User: I want to learn what makes a nanobody (VHH) better against FliS, the flagellar secretion chaperone from Lautropia. Here are the sequences, numbered straight along each chain.
Target FliS: MFARMHRPSAAAYHAVEIESAVHHTDPHRLVEMLFDGAVTAVMKAGMALKQGNFAAKGESTSKAIRIIDEGLKASLDPSVGSISTNLGMLYDYMTQTLLQANLHNELEKYEEVERLLKDLRDAWQAIRPQVVKSPLYA
Starting nanobody: QVQLVETGGGLVQPGGSLRLSCTASGFTSNPPLRTWYRQAPGKQRELVAVIFSSLDYTNYTDSVRGRFTISRDNTKNMVYLQMNSLKPEDTAVYYCNVKGSKSWGQGTQVTVSS

Predicted starting complex, target first:
């Protein structure tokens, strides 16, 4: 069965809400680089799948999962409540979706995670560095 | 408590090279990301480079991409910044850090001047 009953959307996240969820010790540029790295790894995994290069697909999938878990999710400040919890659940959805995409060679799942990451990155980039206050720039 | 020590700075002519080293200790667990920052006089501290401790991923700010290389030696708990083709605008105090730390070392001065 191929129908999806629910699709998470990054469109519900505003840049200010995402900024509020991130630890104050993680500068805006670092989080931006982590989004870029995750997007690139997901794109590479999808391209490798299209080419039938399953070893490269697996490597890029593992890289994307680790950047999301060890970078992006680890940047969340759990003390800020439901905003951080909800974004963490979205990251968990992404990593679980990537695992399924890798196990079953499902290009559409790679494309879904790529879209979600790009939307979050775009929302994050909409925050100009001068409005992101100390300590991120100390 | 995390303790960070930067070494390897100095005075160098434009086009020259330096290799910075970072020793970090006091972790309760191995931090996943290690970083280099720099702060020029009168400017805010800026991120220069990032490396994962156990994943093959590095990234750089645009102004140093292609000239600087971040690397690590996990057995020595060391992170390095190889700085090639140095320019006067690279003059700054360089700091290493780990993701999540509020503590900073004293940094190491890099001066690029003829």
């Amino acid at each position: 069965m191929f129908a999806r009953m629910h699709r998470p959307s990054a469109a519900a996240y505003h840049a200010v809400e995402i900024e509020s969820a991130v630890h104050h010790t993680d500068p805006h540029r670092l989080v931006e680089m982590l989004f870029d790295g995750a997007v690139t790894a997901v794109m590479k995994a999808g391209m490798a799948l299209k080419q039938g290069n399953f070893a490269a697909k697996g490597e890029s999938t593992s890289k994307a999962i680790r950047i999301i878990d060890e970078g992006l999710k680890a940047s969340l400040d759990p003390s800020v409540g439901s905003i951080s919890t909800n974004l963490g659940m979205l990251y968990d959805y992404m990593t679980q979706t990537l695992l399924q995409a890798n196990l079953h060679n499902e290009l559409e799942k790679y494309e879904e995670v790529e879209r979600l990451l790009k939307d979050l990155r775009d929302a994050w980039q909409a925050i100009r560095p001068q409005v992101v206050k100390s300590p991120l720039y100390a | 408590q995390v303790q960070l020590v930067e070494t390897g700075g100095g005075l160098v002519q434009p086009g020259g090279s330096l290799r910075l080293s970072c020793t970090a200790s006091g972790f309760t667990s191995n931090p996943p990301l290690r970083t280099w920052y720099r702060q020029a006089p009168g400017k805010q501290r800026e991120l220069v480079a990032v490396i994962f401790s156990s994943l093959d991923y590095t990234n750089y700010t645009d102004s140093v991409r292609g000239r600087f290389t971040i690397s690590r030696d996990n057995t020595k708990n060391m992170v390095y910044l190889q700085m090639n083709s140095l320019k006067p605008e690279d003059t700054a105090v360089y700091y290493c850090n780990v993701k999540g730390s509020k503590s900073w070392g004293q940094g190491t001065q890099v001066t690029v001047s003829s």
How does the starting design sit?

Model: Everything here is computed, not measured: the complexes are predicted structures, and each binding verdict is a judgement on those models. In the starting model, CDR2 does much of the work. Phe52 lies against the target's Leu34, Ile67 and Glu70, Leu55 covers Lys63, Arg66 and Ile67, and Tyr57 hydrogen-bonds through its side chain to the backbone of Met33. CDR1 places Leu33 on Leu34. In CDR3, Lys99 forms a salt bridge with the target's Asp26. Framework Leu47 adds contacts with Arg29, Leu30 and Met33.

User: Take that as the parent sequence. What happens with Arg34Met, Tyr57Glu and Gly100Leu together?

Model: Arg34 has no steady contact with the target, and Gly100 only skims Thr25 and Asp26. Tyr57 has its hydrogen bond to Met33 and also lies on Gly37 and Lys63. The variant is predicted to bind far worse, so the parent sequence stays. Its modelled placement is too uncertain to read new contacts. Losing the tyrosine's aromatic surface may contribute, but the three substitutions are not separated.

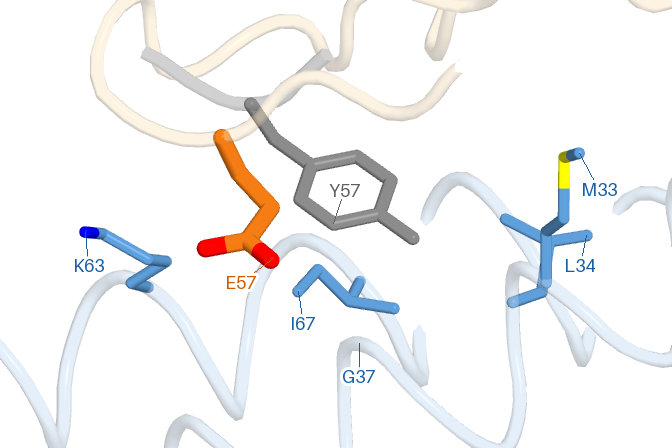
Tyr57Glu on the binder, with the old side chain gray, the new one orange and target residues including Met33, Gly37 and Lys63 blue. The close-ups each come from a single predicted structure, whose polar contacts are dashed; the text counts only contacts that most of the models share.

User: And Asn59Phe alone?

Model: Asn59 sits at the end of CDR2, against the target's Met33. This variant is also predicted to bind far worse, and the parent sequence is kept. The model does not settle on a reliable pose. Phenylalanine is much larger than asparagine, so crowding is a plausible cause, though not one the model can show.

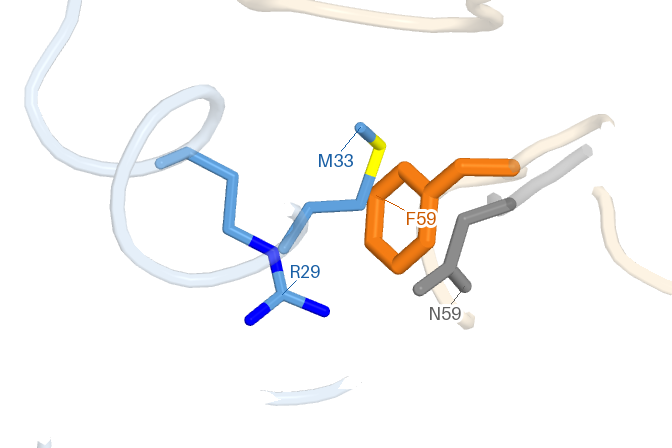
Asn59Phe on the binder, near the target's Arg29 and Met33.

User: Now Lys99Leu, which removes a charge from CDR3.

Model: Lys99 does a lot: a salt bridge with Asp26, side-chain hydrogen bonds to Ser75 and the backbone of Ala74, and packing on Asp26 and Ser75. Yet the variant is predicted to bind about as well as the parent sequence, which is retained. Leu99 rests on Ala74 and Ser75, while the backbone of Gly100 picks up a hydrogen bond to Asp26. Nonpolar contact probably offsets the lost polar ones.

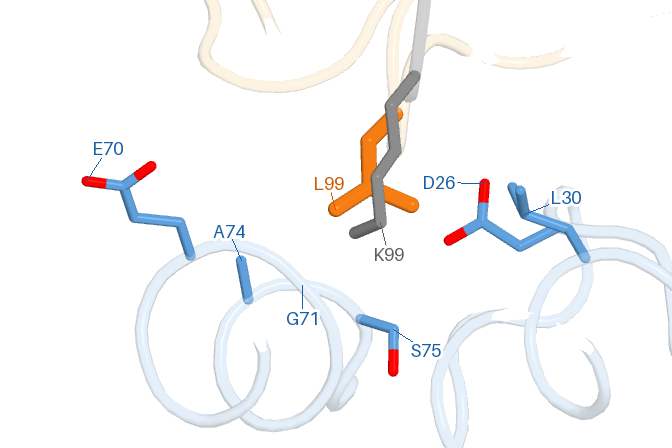
Lys99Leu on the binder, with the target's Asp26, Ala74 and Ser75 among the residues drawn.

User: What about Phe52His?

Model: Phe52 is the CDR2 side chain on Leu34, Ile67 and Glu70. With histidine there, binding is predicted to be far worse, and the substitution is dropped. No dependable contacts can be listed for His52. A likely reason is polarity: histidine is a poorer match than phenylalanine for greasy Leu34 and Ile67.

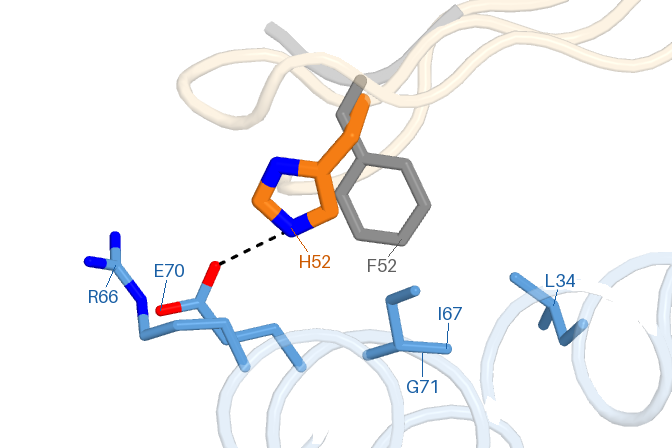
Phe52His on the binder, beside the target's Leu34, Ile67 and Glu70.

User: Gly100Val, on its own this time?

Model: Gly100 has no side chain and only grazes Thr25 and Asp26. The variant is predicted to bind worse, so glycine remains in the parent sequence. The pose is again unreliable. Valine adds nonpolar bulk beside two polar target residues and offers them no polar partner, which may be the problem.

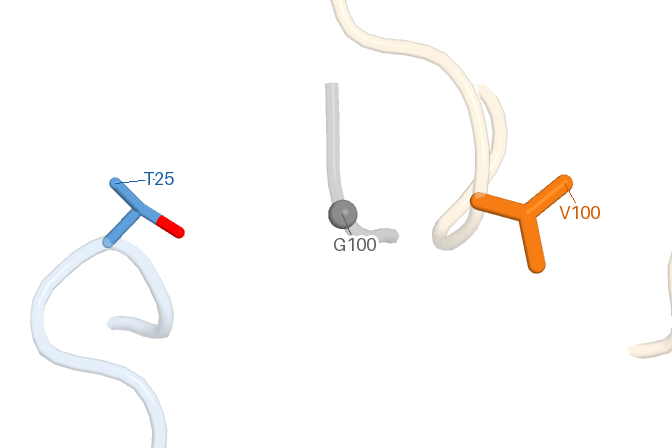
Gly100Val on the binder, with the target's Thr25.

User: Next, Phe52Leu, Leu55Ile and Tyr57Phe together.

Model: All three are in CDR2: Phe52 on Leu34, Ile67 and Glu70, Leu55 on Lys63, Arg66 and Ile67, and Tyr57 bound to the backbone of Met33. The combination is predicted to bind far worse and is not carried forward. There is no trustworthy pose to inspect. Phe57 lacks the hydroxyl needed for tyrosine's side-chain hydrogen bond, a possible cause, but this variant alone cannot assign blame.

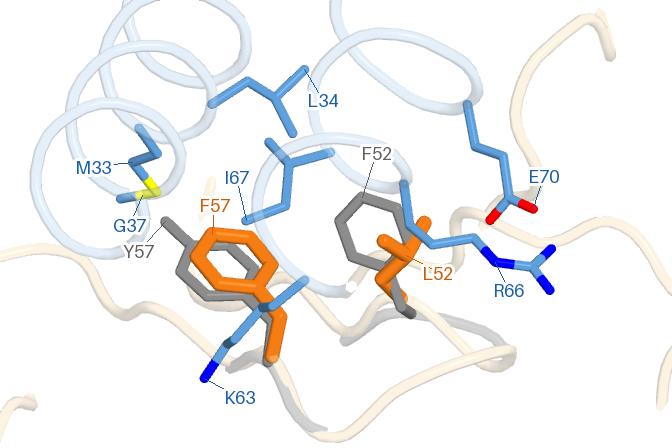
Tyr57Phe and Phe52Leu on the binder, with target residues including Met33, Leu34 and Ile67.

User: Could Tyr57Trp work, since it keeps an aromatic ring?

Model: The residue at stake makes the Met33 backbone hydrogen bond and covers Gly37 and Lys63. Tryptophan is predicted to bind worse here, and the parent sequence is unchanged. The new contacts cannot be read with confidence. Since this is a single substitution, it suggests that aromaticity alone is not enough; tryptophan's larger size may not suit the site.

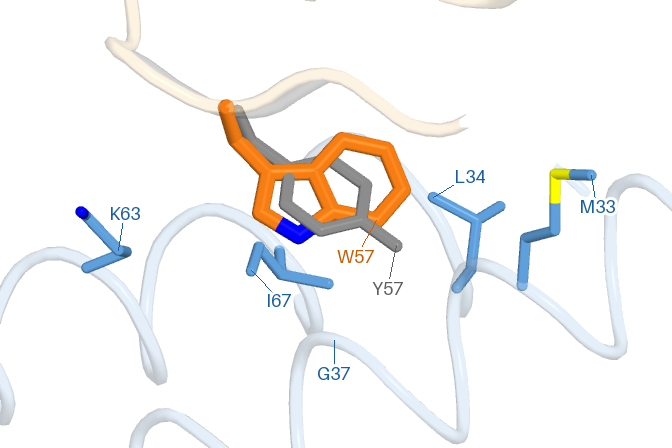
Tyr57Trp on the binder, near the target's Met33, Gly37 and Lys63.

User: Try Leu33Gly, Asp56Ala and Lys99Asn.

Model: Leu33 touches Leu34, Asp56 hydrogen-bonds to Lys63 through its backbone, and Lys99 holds Asp26, Ala74 and Ser75. Together the substitutions are predicted to bind far worse, and none is kept. The variant has no well-defined pose, so the contacts do not show which change does the harm.

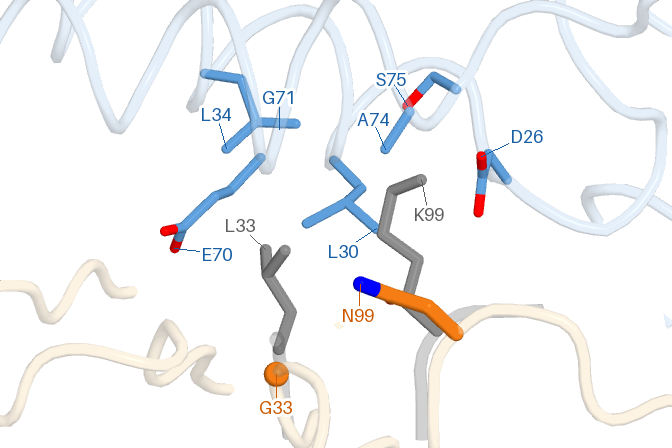
Lys99Asn and Leu33Gly on the binder, laid onto the earlier design's pose, with the target's Asp26, Leu34 and Ser75 among those drawn.

User: Phe52Leu and Leu55Ile again, now with Lys99Leu?

Model: The old residues are familiar: Phe52 and Leu55 along the Leu34 to Glu70 surface, Lys99 at Asp26 and Ser75. This variant is predicted to bind better, and all three substitutions enter the parent sequence. Leu52 now lies on Arg66 and Ile67, Ile55 on Lys63 and Arg66, and Leu99 on Asp26, Ala74 and Ser75. Leu33 and Thr35 both reach Leu30, and Ser54 trades its hydrogen bonds with Arg66 for one with Glu70. Better nonpolar packing may explain the gain, which belongs to the set.

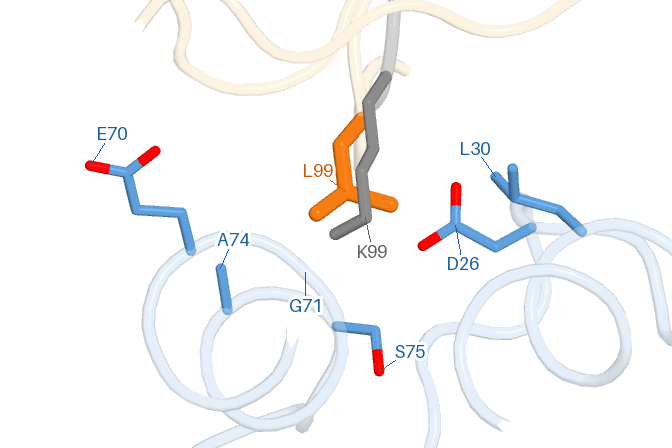
Lys99Leu on the binder, with target residues including Asp26, Ala74 and Ser75.

User: From that new parent, what do Ile55Val, Gly100Lys and Ser101Asn do?

Model: Ile55 covers Lys63 and Arg66, Gly100 gives a backbone hydrogen bond to Asp26, and Ser101 just brushes Thr25. The variant is predicted to bind far better, so all three are carried forward. Val55 and Asn101 keep their predecessors' contacts. Lys100 keeps the Asp26 bond, lies on His23 and Ser75, and adds side-chain hydrogen bonds to the backbones of Ala74 and Leu76. Those additions make Lys100 the likeliest contributor, though the three are not tested apart.

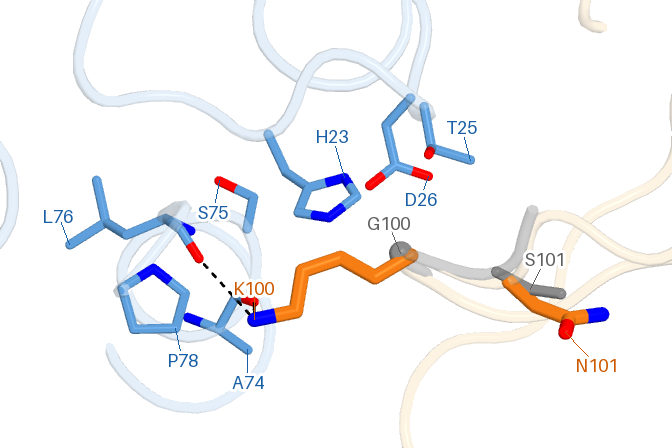
Gly100Lys and Ser101Asn on the binder, near the target's His23, Asp26, Ser75 and Leu76.

User: Pro31Arg, in CDR1?

Model: Pro31 has no steady contact with the target. Even so, the variant is predicted to bind worse, and proline stays. Arg31 makes no steady contact either, so the interface does not explain the drop.

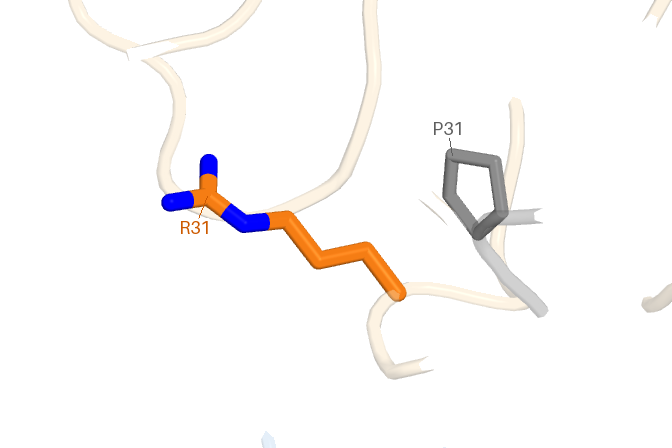
Pro31Arg on the binder, with no target residue close enough to be drawn.

User: How about Leu52Glu, Asp56Ser and Tyr57Thr?

Model: Leu52 rests on Arg66 and Ile67, the backbone of Asp56 bonds to Lys63, and Tyr57 pairs its Met33 hydrogen bond with packing on Gly37 and Ile67. The prediction is far worse binding, leaving the parent sequence as it was. No pose is clear enough to analyse. Glutamate puts a charge beside nonpolar Ile67, one possible fault among three changes.

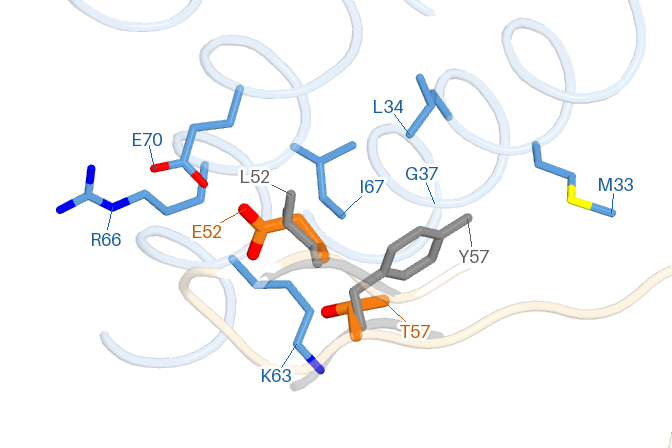
Tyr57Thr and Leu52Glu on the binder, laid onto the earlier design's pose, with the target's Met33, Arg66 and Ile67 among those drawn.

User: And Leu33His, Tyr57Val and Lys100Tyr?

Model: Leu33 touches Leu30 and Leu34, Tyr57 bonds to the Met33 backbone, and Lys100 spans His23 to Leu76. This set is predicted to bind far worse and is set aside. The modelled complex is too uncertain for a contact list. Valine cannot make tyrosine's side-chain hydrogen bond, which may matter, but the other two changes could be as important.

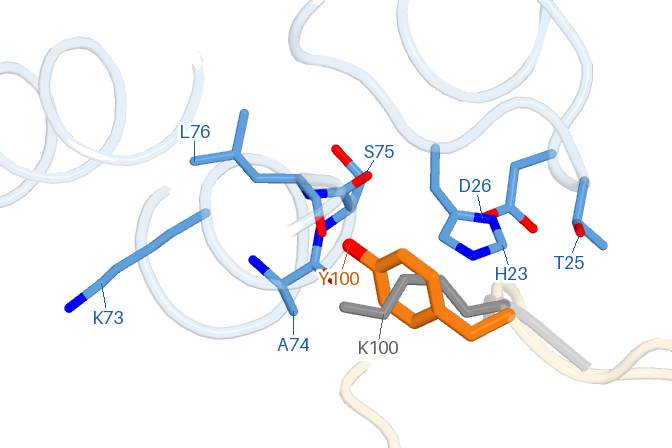
Lys100Tyr on the binder, laid onto the earlier design's pose, with the target's His23, Asp26 and Ala74 among those drawn.

User: Leu52Ala, Ser54Leu and Asp56Trp?

Model: Here Leu52 covers Arg66 and Ile67, Ser54 hydrogen-bonds to Glu70, and Asp56 uses its backbone to reach Lys63. Binding is predicted to be far worse, and the parent sequence holds. The pose is not reliable. Leucine at 54 cannot replace serine's side-chain hydrogen bonding, a plausible loss that remains tangled with the others.

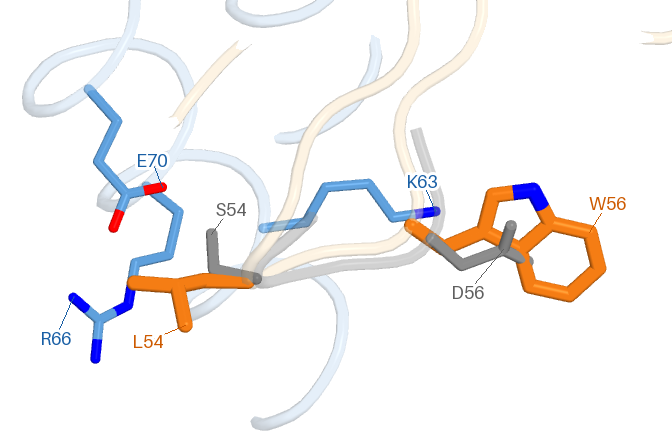
Asp56Trp and Ser54Leu on the binder, laid onto the earlier design's pose, near the target's Lys63, Arg66 and Glu70.

User: Lys102Arg, a swap of like for like?

Model: Lys102 lies on Thr25 at the edge of the site. The variant is predicted to bind about equally well, and lysine is retained. Arg102 makes the same contact, and it keeps the positive charge, which probably explains the small effect.

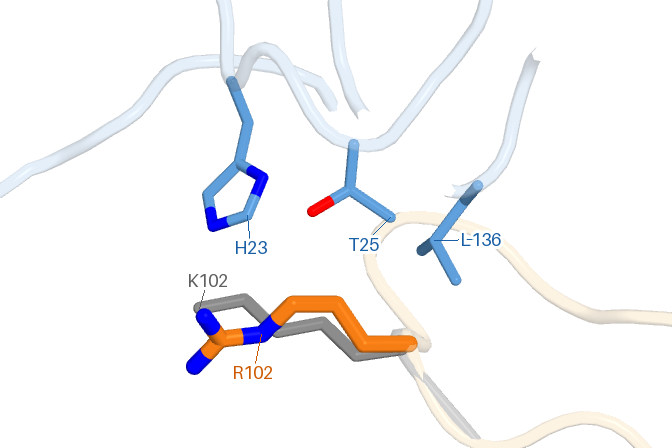
Lys102Arg on the binder, with the target's His23, Thr25 and Leu136.

User: Pro32Val, Leu33Lys and Ser54Arg would add two charges. What then?

Model: Pro32 touches Glu70, Leu33 sits on Leu30 and Leu34, and Ser54 hydrogen-bonds to Glu70. The variant is predicted to bind far worse and is rejected, although its contacts look rich. Lys33 gains a salt bridge with Asp26 and hydrogen bonds to Ser75 and the Gly71 backbone; Arg54 pairs with Glu70. However, Arg54 also sits near like-charged Arg66, and Leu99 loses its contacts with Asp26 and Ser75. Those costs may outweigh the new polar contacts.

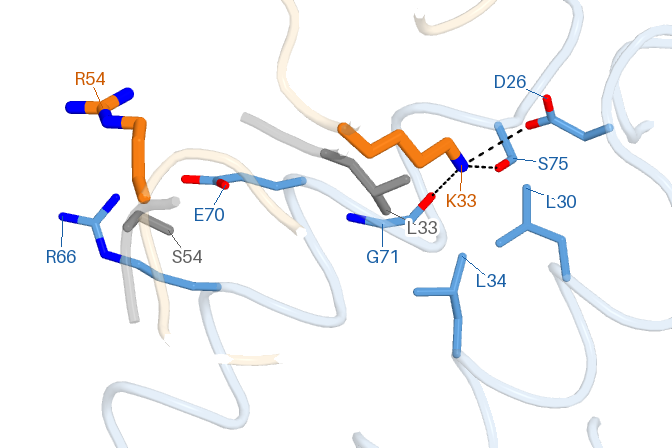
Leu33Lys and Ser54Arg on the binder, with the target's Asp26, Arg66 and Glu70 among those drawn.

User: Then Leu33Val, a small trim?

Model: Leu33 rests on Leu30 and Leu34. The shorter side chain is predicted to bind better, so Val33 joins the parent sequence. Val33 itself makes only slight contact with Glu70 and Gly71, while Val50 gains contact with Met33. A small rearrangement could be responsible, but the contacts do not fully account for the gain.

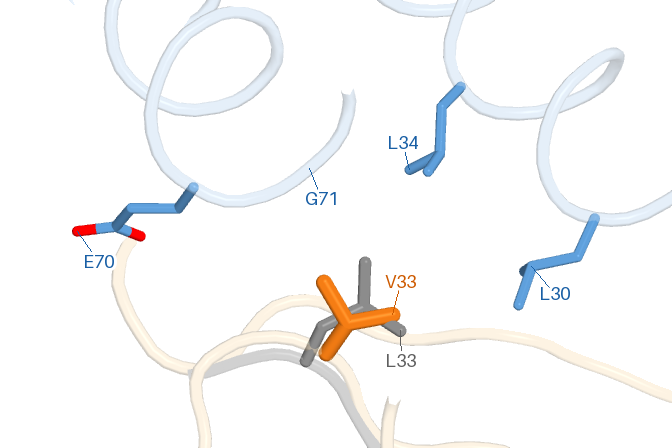
Leu33Val on the binder, near the target's Leu30, Leu34, Glu70 and Gly71.

User: On that parent, Lys100Arg?

Model: Lys100 lies on His23, Ala74 and Ser75, with a backbone hydrogen bond to Asp26 and side-chain ones to the backbones of Ala74 and Leu76. Arginine is predicted to bind about the same, and lysine stays. Arg100 keeps His23, Ser75 and the Asp26 bond but loses the side-chain hydrogen bonds. The retained positive charge may help compensate.

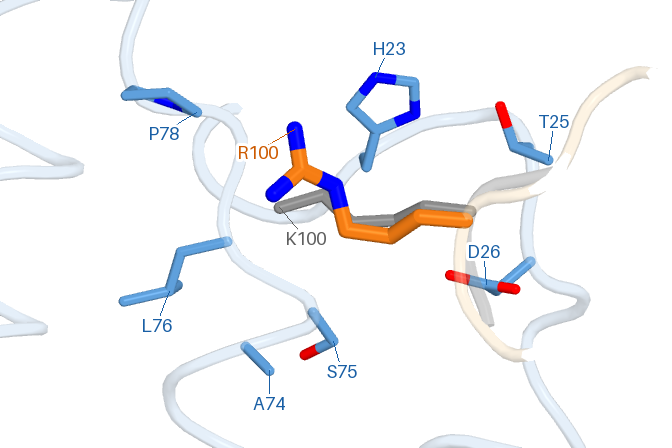
Lys100Arg on the binder, with target residues including His23, Asp26, Ala74 and Leu76.

User: Which sequence does that leave on top?

Model: The best is the parent sequence that carries Leu33Val, Phe52Leu, Leu55Val, Lys99Leu, Gly100Lys and Ser101Asn relative to the start. It is predicted to bind far better than the starting design, with a confidently modelled interface.
Final nanobody: QVQLVETGGGLVQPGGSLRLSCTASGFTSNPPVRTWYRQAPGKQRELVAVILSSVDYTNYTDSVRGRFTISRDNTKNMVYLQMNSLKPEDTAVYYCNVLKNKSWGQGTQVTVSS

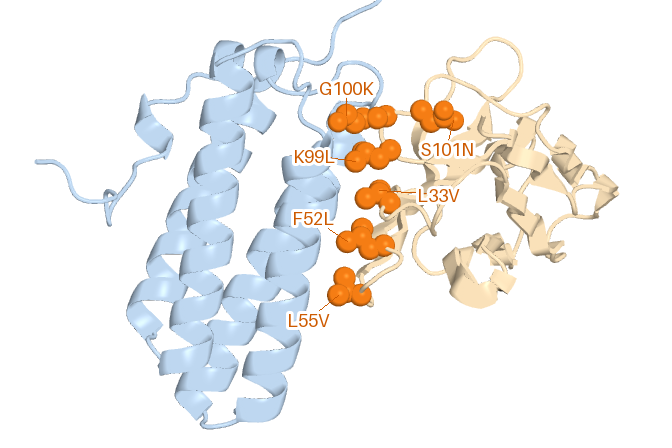
The whole final complex, with the target pale blue, the binder pale orange and the side chains that differ from the start as orange spheres.

User: So what does this target want from a binder?

Model: The predictions favor a nonpolar CDR2 surface with a few well-placed polar groups. Position 52 suits leucine, against Ile67 and Arg66; histidine alone fares far worse, and glutamate and alanine appear only in failing sets. Position 55 accepts isoleucine or valine over Lys63 and Arg66. Tyr57 is worth keeping: tryptophan alone is worse, and every set that replaces tyrosine fails, though those sets change other residues too. Keep Asn59 rather than phenylalanine, and keep Ser54 for its bond to Glu70, with the caution that its replacements were never tested alone.

In CDR1, a small nonpolar valine at 33 is favored over leucine. Pro31 is best left alone, even though it touches nothing.

In CDR3, leucine at 99 works beside Ala74 and Ser75, and a long, positively charged residue suits 100, where lysine and arginine are predicted to be nearly equal. Valine there is worse in the starting background. Position 102 takes either lysine or arginine.

Above all, avoid bulky or polar replacements in the CDR2 core, and don't judge a variant by its number of salt bridges: new charged contacts can come with a much worse prediction.